The target was large ribosomal subunit protein bL17.

Target sequence: MRHRKANKKLGRPTDQRIALLKNQVTQLLLHGKITTTEAKARATKRLAEKTITIARAGDLHAKRQAREVVNNADAFKKLFAEIAPRFKDRPGGYVRMVKLPPRRGDATPMAMIMLAED

Starting nanobody, numbered sequentially along the chain: QVQLVESGGGLVQAGDSLTLSCAASGRLYGVYQLGWFRQHPGKEREFVASIEWDGGITYYADSVKGRFTISRDDVKNMVYLQMNSLKPEDTAVYYCAAIFRLSPGDVELIDIYWGQGTQVTVSS

Predicted starting complex, target first:
Amino acid sequence: MRHRKANKKLGRPTDQRIALLKNQVTQLLLHGKITTTEAKARATKRLAEKTITIARAGDLHAKRQAREVVNNADAFKKLFAEIAPRFKDRPGGYVRMVKLPPRRGDATPMAMIMLAED
Amino acid sequence: QVQLVESGGGLVQAGDSLTLSCAASGRLYGVYQLGWFRQHPGKEREFVASIEWDGGITYYADSVKGRFTISRDDVKNMVYLQMNSLKPEDTAVYYCAAIFRLSPGDVELIDIYWGQGTQVTVSS
């Protein structure tokens, strides 16, 4: 039995986290790299790699699935026209990660993630 | 364009000390930080130590605090990593790096320029 819908509708941390990760995937696709906290970088890397895997199929079904993650028109176009084709012969590892110096002020662990080369 | 050349890597025993050097040349204007990263076999590259270009504030990964010290010589454009009390888990390729901060829109963008790397191997 499902818990009350009110928790889902009130912008729970899980929903806000998912929306944040989708936006970060979009920015990664647009810019080729982003910097964020290490925890968010790891989660965004996983979602981005899943999304690229889906996009490699290139068909209508793949486009419908990818739209659930990538709602920005320019990022969506890049994903299917440029990024996914670049990785057609690669079984995985589409996103690389580098641990960075901690953020000044609160010392939060930071990381950069970037689209891999071929 | 910036060039970074590391030296000082090698094979040492646990408990030993080693000093890594990095000669930085080319265009350094606008650099945010200079520092050291390392890459363990099969793992992502990780921050070790860095020093801000302006003001000289230093940062250390938790795993090396108290054992490693970063310093620089502004006249020679050299960055040094003094590594004391080395452990087998410090075994990695060590990279000198120059970190540039871009002016982001919604996200912070950083460029990192890498040296070729120098191997440090710590045997037990």
């Amino acid at each position: 039995m499902r818990h009350r819908k009110a928790n889902k509708k009130l912008g729970r941390p899980t929903d806000q986290r998912i929306a944040l990760l989708k936006n970060q995937v979009t920015q990664l696709l647009l810019h080729g790299k982003i910097t964020t906290t290490e925890a968010k970088a790891r989660a965004t890397k996983r979602l981005a790699e899943k999304t690229i895997t889906i996009a490699r199929a290139g068909d209508l079904h793949a486009k419908r699935q990818a739209r659930e993650v990538v709602n920005n028109a320019d990022a969506f176009k890049k994903l299917f026209a440029e990024i996914a084709p670049r990785f057609k012969d690669r079984p995985g590892g589409y996103v690389r990660m580098v641990k960075l110096p901690p953020r000044r002020g609160d010392a939060t662990p930071m990381a950069m993630i970037m689209l891999a080369e071929d | 364009q910036v060039q970074l050349v590391e030296s000082g890597g090698g094979l040492v025993q646990a408990g030993d000390s080693l000093t890594l050097s990095c000669a930085a040349s080319g265009r350094l204007y606008g650099v945010y930080q200079l520092g050291w990263f390392r890459q363990h076999p099969g793992k992502e590259r990780e921050f070790v130590a860095s020093i801000e270009w302006d003001g000289g504030i230093t940062y250390y990964a938790d795993s090396v605090k108290g054992r490693f010290t970063i310093s620089r010589d502004d006249v020679k454009n050299m960055v040094y990593l003094q590594m004391n009390s080395l452990k087998p888990e410090d075994t990695a390729v060590y990279y000198c790096a120059a970190i540039f901060r871009l002016s982001p829109g919604d996200v912070e963008l950083i460029d990192i320029y890498w040296g070729q790397g120098t191997q440090v191997t710590v045997s037990s």

All structures and binding outcomes described here were computational predictions rather than experimental measurements.

## Design 1

The binder substitutions E52L, Y59N and I112L decreased predicted affinity relative to the starting nanobody, the initial reference. The original residues had formed a salt bridge with target R104 and packed against target P102 and M112, respectively. Leucine cannot make that salt bridge, which may have contributed, but the variant could not be placed reliably on the target.

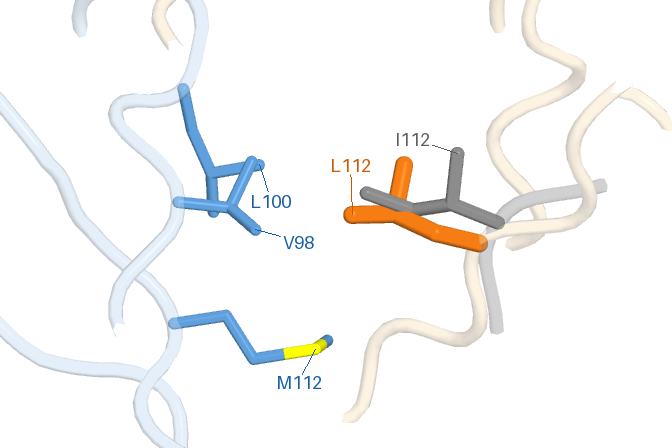
Binder I112L beside target V98, L100 and M112, with the old side chain gray, the new one orange and target residues blue. Only one of the repeated predictions is pictured each time, with dashes for its possible hydrogen bonds; the text counts only contacts that most of the models share.

## Design 2

With S50G, I57L and Y59F, predicted affinity also decreased. Binder S50 and I57 had only grazed the target loop at P101 and R104, whereas Y59 had rested against target P102. The new binding geometry was uncertain, leaving the cause unresolved.

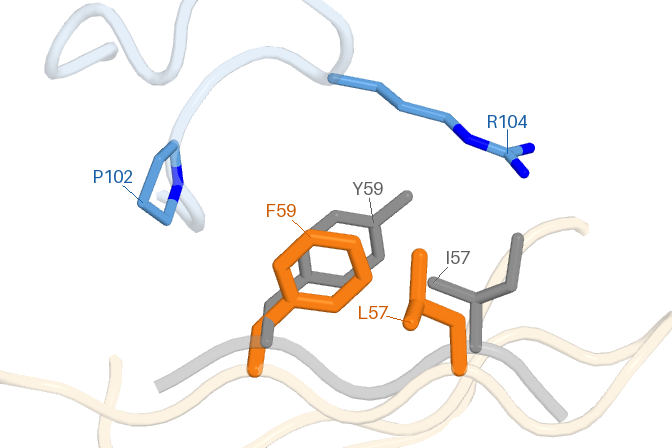
Binder Y59F and I57L with target P102 and R104.

## Design 3

Combining G55S, L102Y and I110V increased predicted affinity, and this design became the reference. In the binder's CDR3, Y102 formed a hydrogen bond to target K33, a plausible benefit where leucine had made no stable contact. Binder V110 kept the backbone hydrogen bond to target K33 and the packing on M112, but no longer packed on T35. Position 55 stayed outside the interface. Elsewhere, binder Q33 gained packing on target P101, and E108 lost its backbone hydrogen bond with target T35.

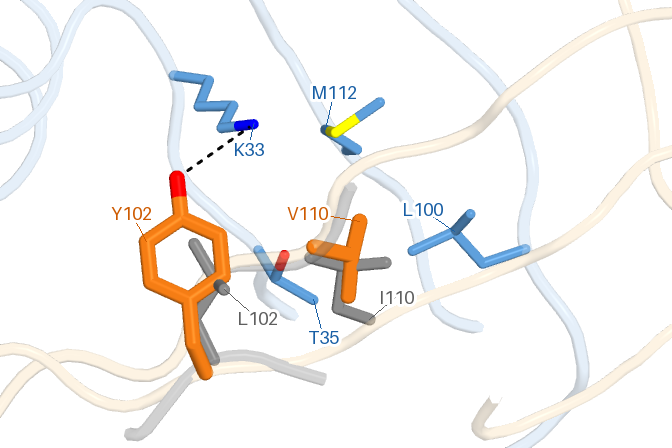
Binder I110V and L102Y with target K33, T35, L100 and M112.

## Design 4

W53Y, R101Y and D106T lowered predicted affinity. None of these positions engaged the target consistently, before or after. Binder L109 lost its packing on target H31, suggesting an indirect effect.

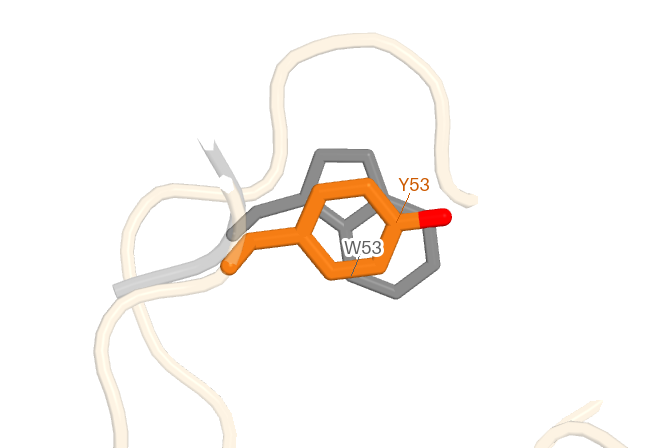
Binder W53Y, with no target residue near enough to draw.

## Design 5

After E52D, Y59F and I112V, predicted affinity decreased. Binder E52 had brushed target R104 in the reference, but the shorter aspartate made no lasting contact. The ring at binder position 59 shifted from target P102 to R104, while V112 still met target M112. A poorer fit against the target loop may explain the decrease.

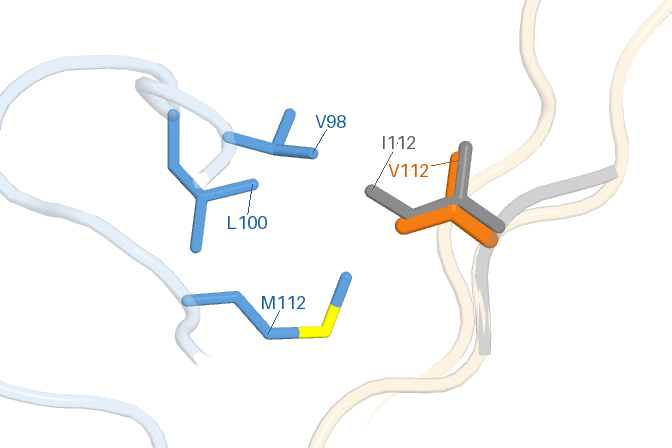
Binder I112V with target V98, L100 and M112.

## Design 6

Y59W, V110L and I112S produced a large decrease in predicted affinity. Binder Y59 had packed on target P102, and both V110 and I112 on target M112. No dependable complex emerged, although serine would be expected to offer the methionine much less nonpolar surface.

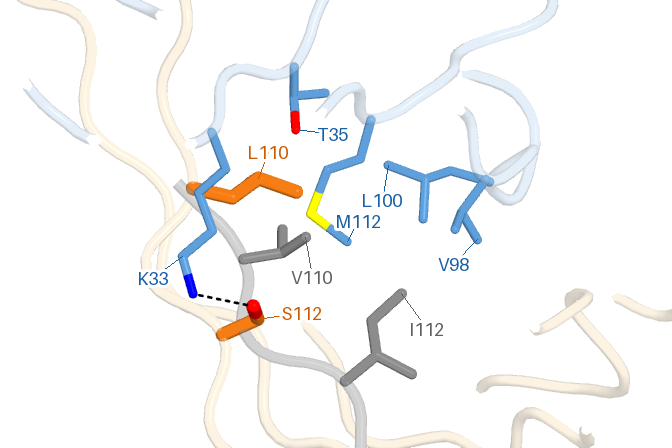
Binder V110L and I112S with target K33, T35, V98, L100 and M112.

## Design 7

With Q33A, Y59F and L109Y, predicted affinity fell sharply. The replaced residues had lain against target P101, P102 and the H31/K33 pair, respectively. Their altered shapes may have spoiled this fit, but the variant's placement was too uncertain to tell.

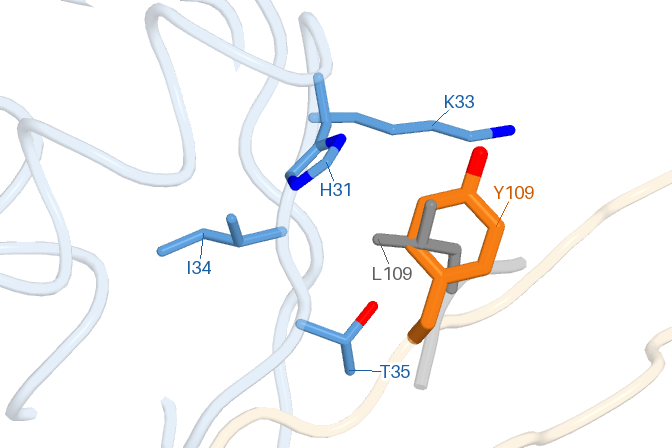
Binder L109Y with target H31, K33, I34 and T35.

## Design 8

Q33Y, I99M and I112M decreased predicted affinity. Binder Y33 and M99 retained packing on target P101, M99 also reached target L100, and the new methionine at 112 still met the target's own M112. These contacts did not explain the decrease.

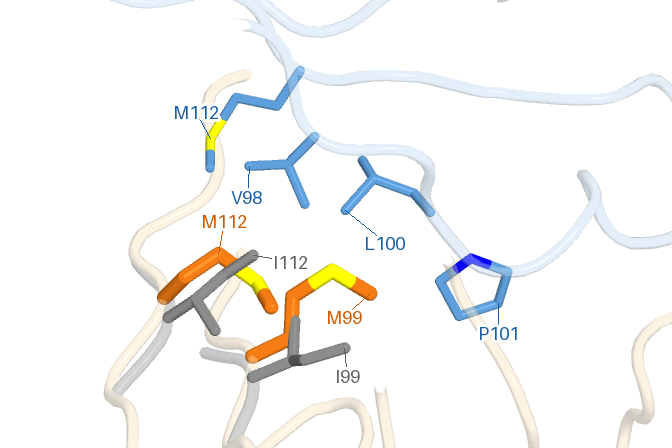
Binder I112M and I99M with target V98, L100, P101 and M112.

## Design 9

The CDR3 substitutions P104I, V107T and L109P greatly decreased predicted affinity. Binder P104 had skimmed target H31, V107 had packed on target Q27, and L109 on target H31 and K33. No reliable arrangement was obtained. Proline restricts the backbone, so at 109 it may have distorted the neighboring stretch that hydrogen bonded to the target.

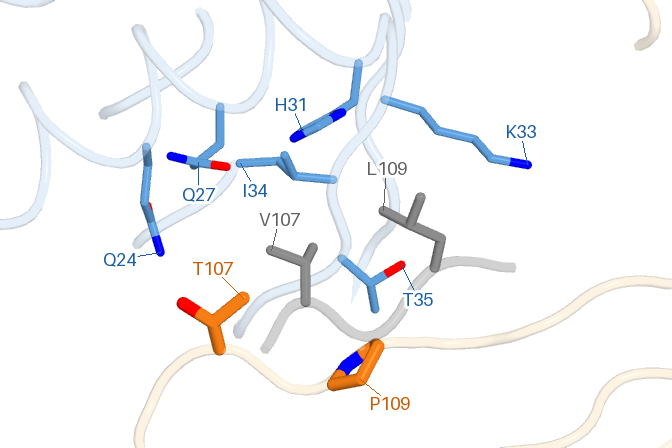
Binder L109P and V107T with target Q24, Q27, H31, K33, I34 and T35.

## Design 10

S50G, V110D and D111N brought a steep decrease in predicted affinity. Binder D110 packed on and hydrogen bonded to target T35, giving up valine's contacts with K33 and M112. Binder N111 reduced the salt bridge with target K33 to a hydrogen bond, and G50 lost a marginal contact with target P101. Losing nonpolar packing and a charge pair probably outweighed the restored backbone bond between binder E108 and target T35.

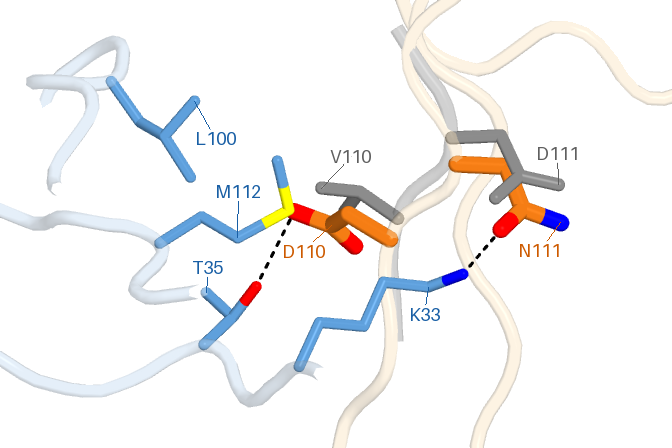
Binder V110D and D111N with target K33, T35, L100 and M112.

## Design 11

With D54I, T58I and I99L, predicted affinity increased, and all three were carried into the new reference. Binder L99 packed on target P101 as isoleucine had, while positions 54 and 58 still lacked stable contacts. Nearby, binder I57 gained packing on target R104, although V110 lost its packing on target M112. An adjustment of CDR2 may have helped, but no single substitution could be credited.

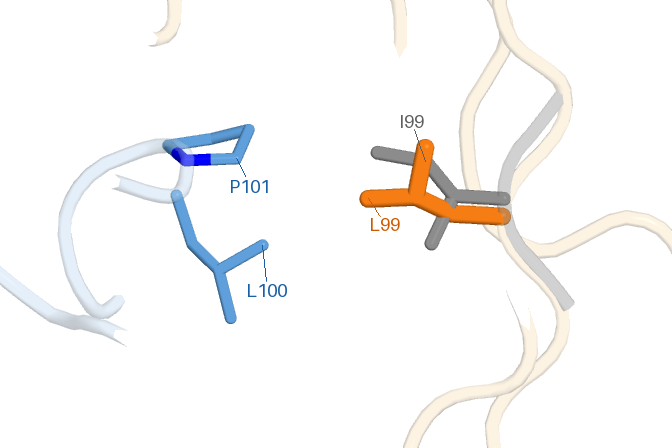
Binder I99L with target L100 and P101.

## Design 12

Y59F, L99K and I112V decreased predicted affinity substantially. The former residues had packed on target P102, P101 and M112, respectively, and the variant had no well-defined binding mode. Placing a charged lysine against the nonpolar ring of target P101 was one plausible cost.

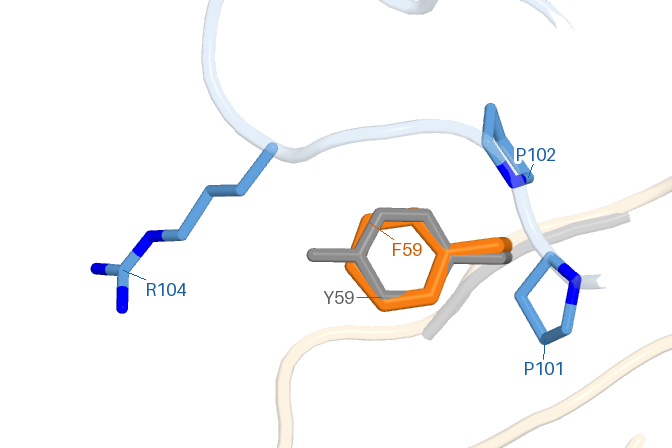
Binder Y59F, superimposed on the reference pose, with target P101, P102 and R104.

## Design 13

Y32N, R101Y and P104V raised predicted affinity, giving the next reference. Binder V104 packed on target H31, which proline had scarcely reached. Unlike arginine, binder Y101 lightly touched target T35, L100 and P101, while position 32 remained unengaged. Binder E108 regained its backbone bond with target T35, and V110 its packing on target M112, suggesting a better-seated CDR3. R101Y had also appeared in design 4, so it did not guarantee an increase.

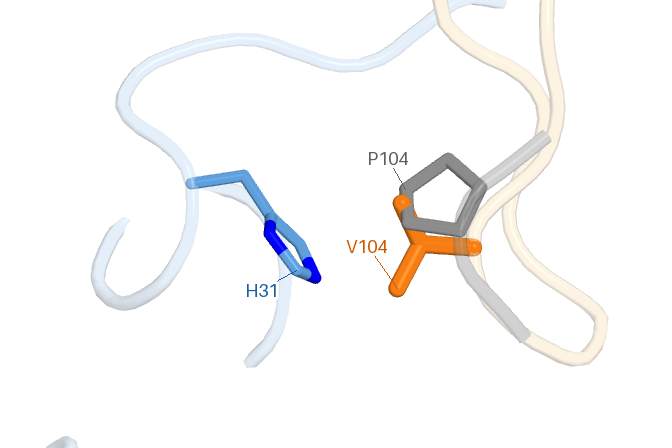
Binder P104V with target H31.

## Design 14

Q33V, S103R and D106T left predicted affinity essentially unchanged, and the reference was retained. Binder V33 only grazed target P101, where glutamine had packed, and positions 103 and 106 made no persistent contact in either design. Close packing from binder position 33 therefore appeared dispensable.

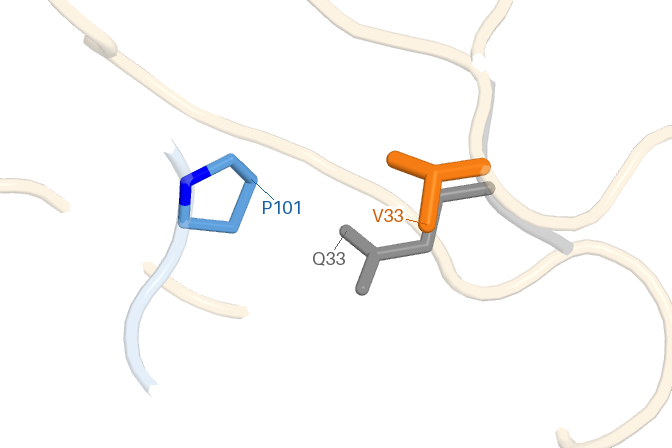
Binder Q33V with target P101.

## Design 15

With I57W, Y101V and V110E, predicted affinity decreased greatly. Binder W57 preserved packing on target R104, but V101 lost tyrosine's light contacts. Binder E110 kept the backbone bond to target K33 without packing on M112. Although binder Y102 gained a hydrogen bond to target K33, V107 lost its packing on target Q27 and E108 its bond with target T35. As in design 10, an acidic residue seemed poorly suited to position 110.

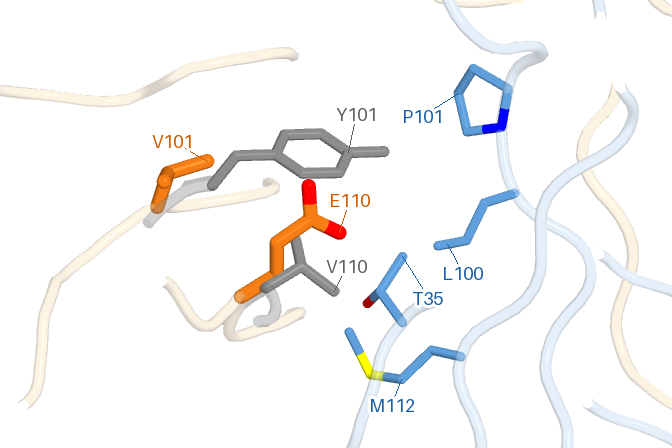
Binder V110E and Y101V with target T35, L100, P101 and M112.

## What the predictions favored

Design 13 was the best overall, with far higher predicted affinity than the starting nanobody and a confidently modelled interface. It carried Y32N, D54I, G55S, T58I, I99L, R101Y, L102Y, P104V and I110V.

Final sequence: QVQLVESGGGLVQAGDSLTLSCAASGRLYGVNQLGWFRQHPGKEREFVASIEWISGIIYYADSVKGRFTISRDDVKNMVYLQMNSLKPEDTAVYYCAALFYYSVGDVELVDIYWGQGTQVTVSS

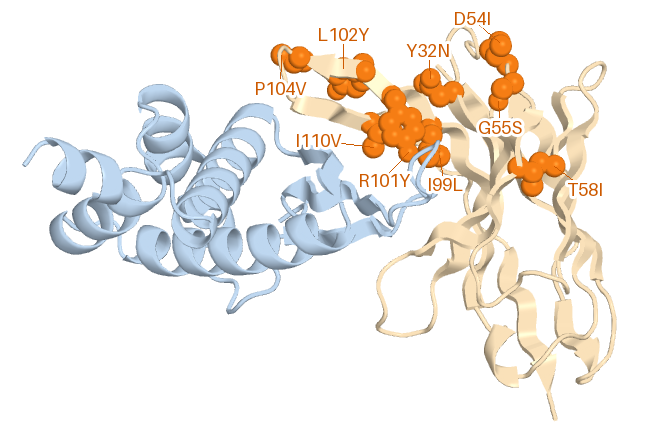
The final complex, with the target pale blue, the binder pale orange and side chains differing from the start as orange spheres.

The modelled interface rested partly on framework residues that were never varied. Binder R45 and F47 made backbone hydrogen bonds with target K99, while the aromatic F37, F47 and W114 covered the nonpolar target residues from V98 to P102.

Along the target loop, the predictions favored binder leucine at 99 against P101, tyrosine at 59 against P102, and E52 and I57 against R104. In CDR3, they favored aliphatic side chains at 104, 107 and 109 against target Q27, H31, K33 and I34, and at 110 and 112 against target M112. Backbone hydrogen bonds from binder E108 and V110 to target T35 and K33, and the salt bridge from binder D111 to target K33, completed this surface.

Because substitutions always came in groups, individual preferences remained inferences. With that limit, the predictions favored keeping binder Y59, D111 and I112, and avoiding lysine at 99, proline at 109 and acidic side chains at 110.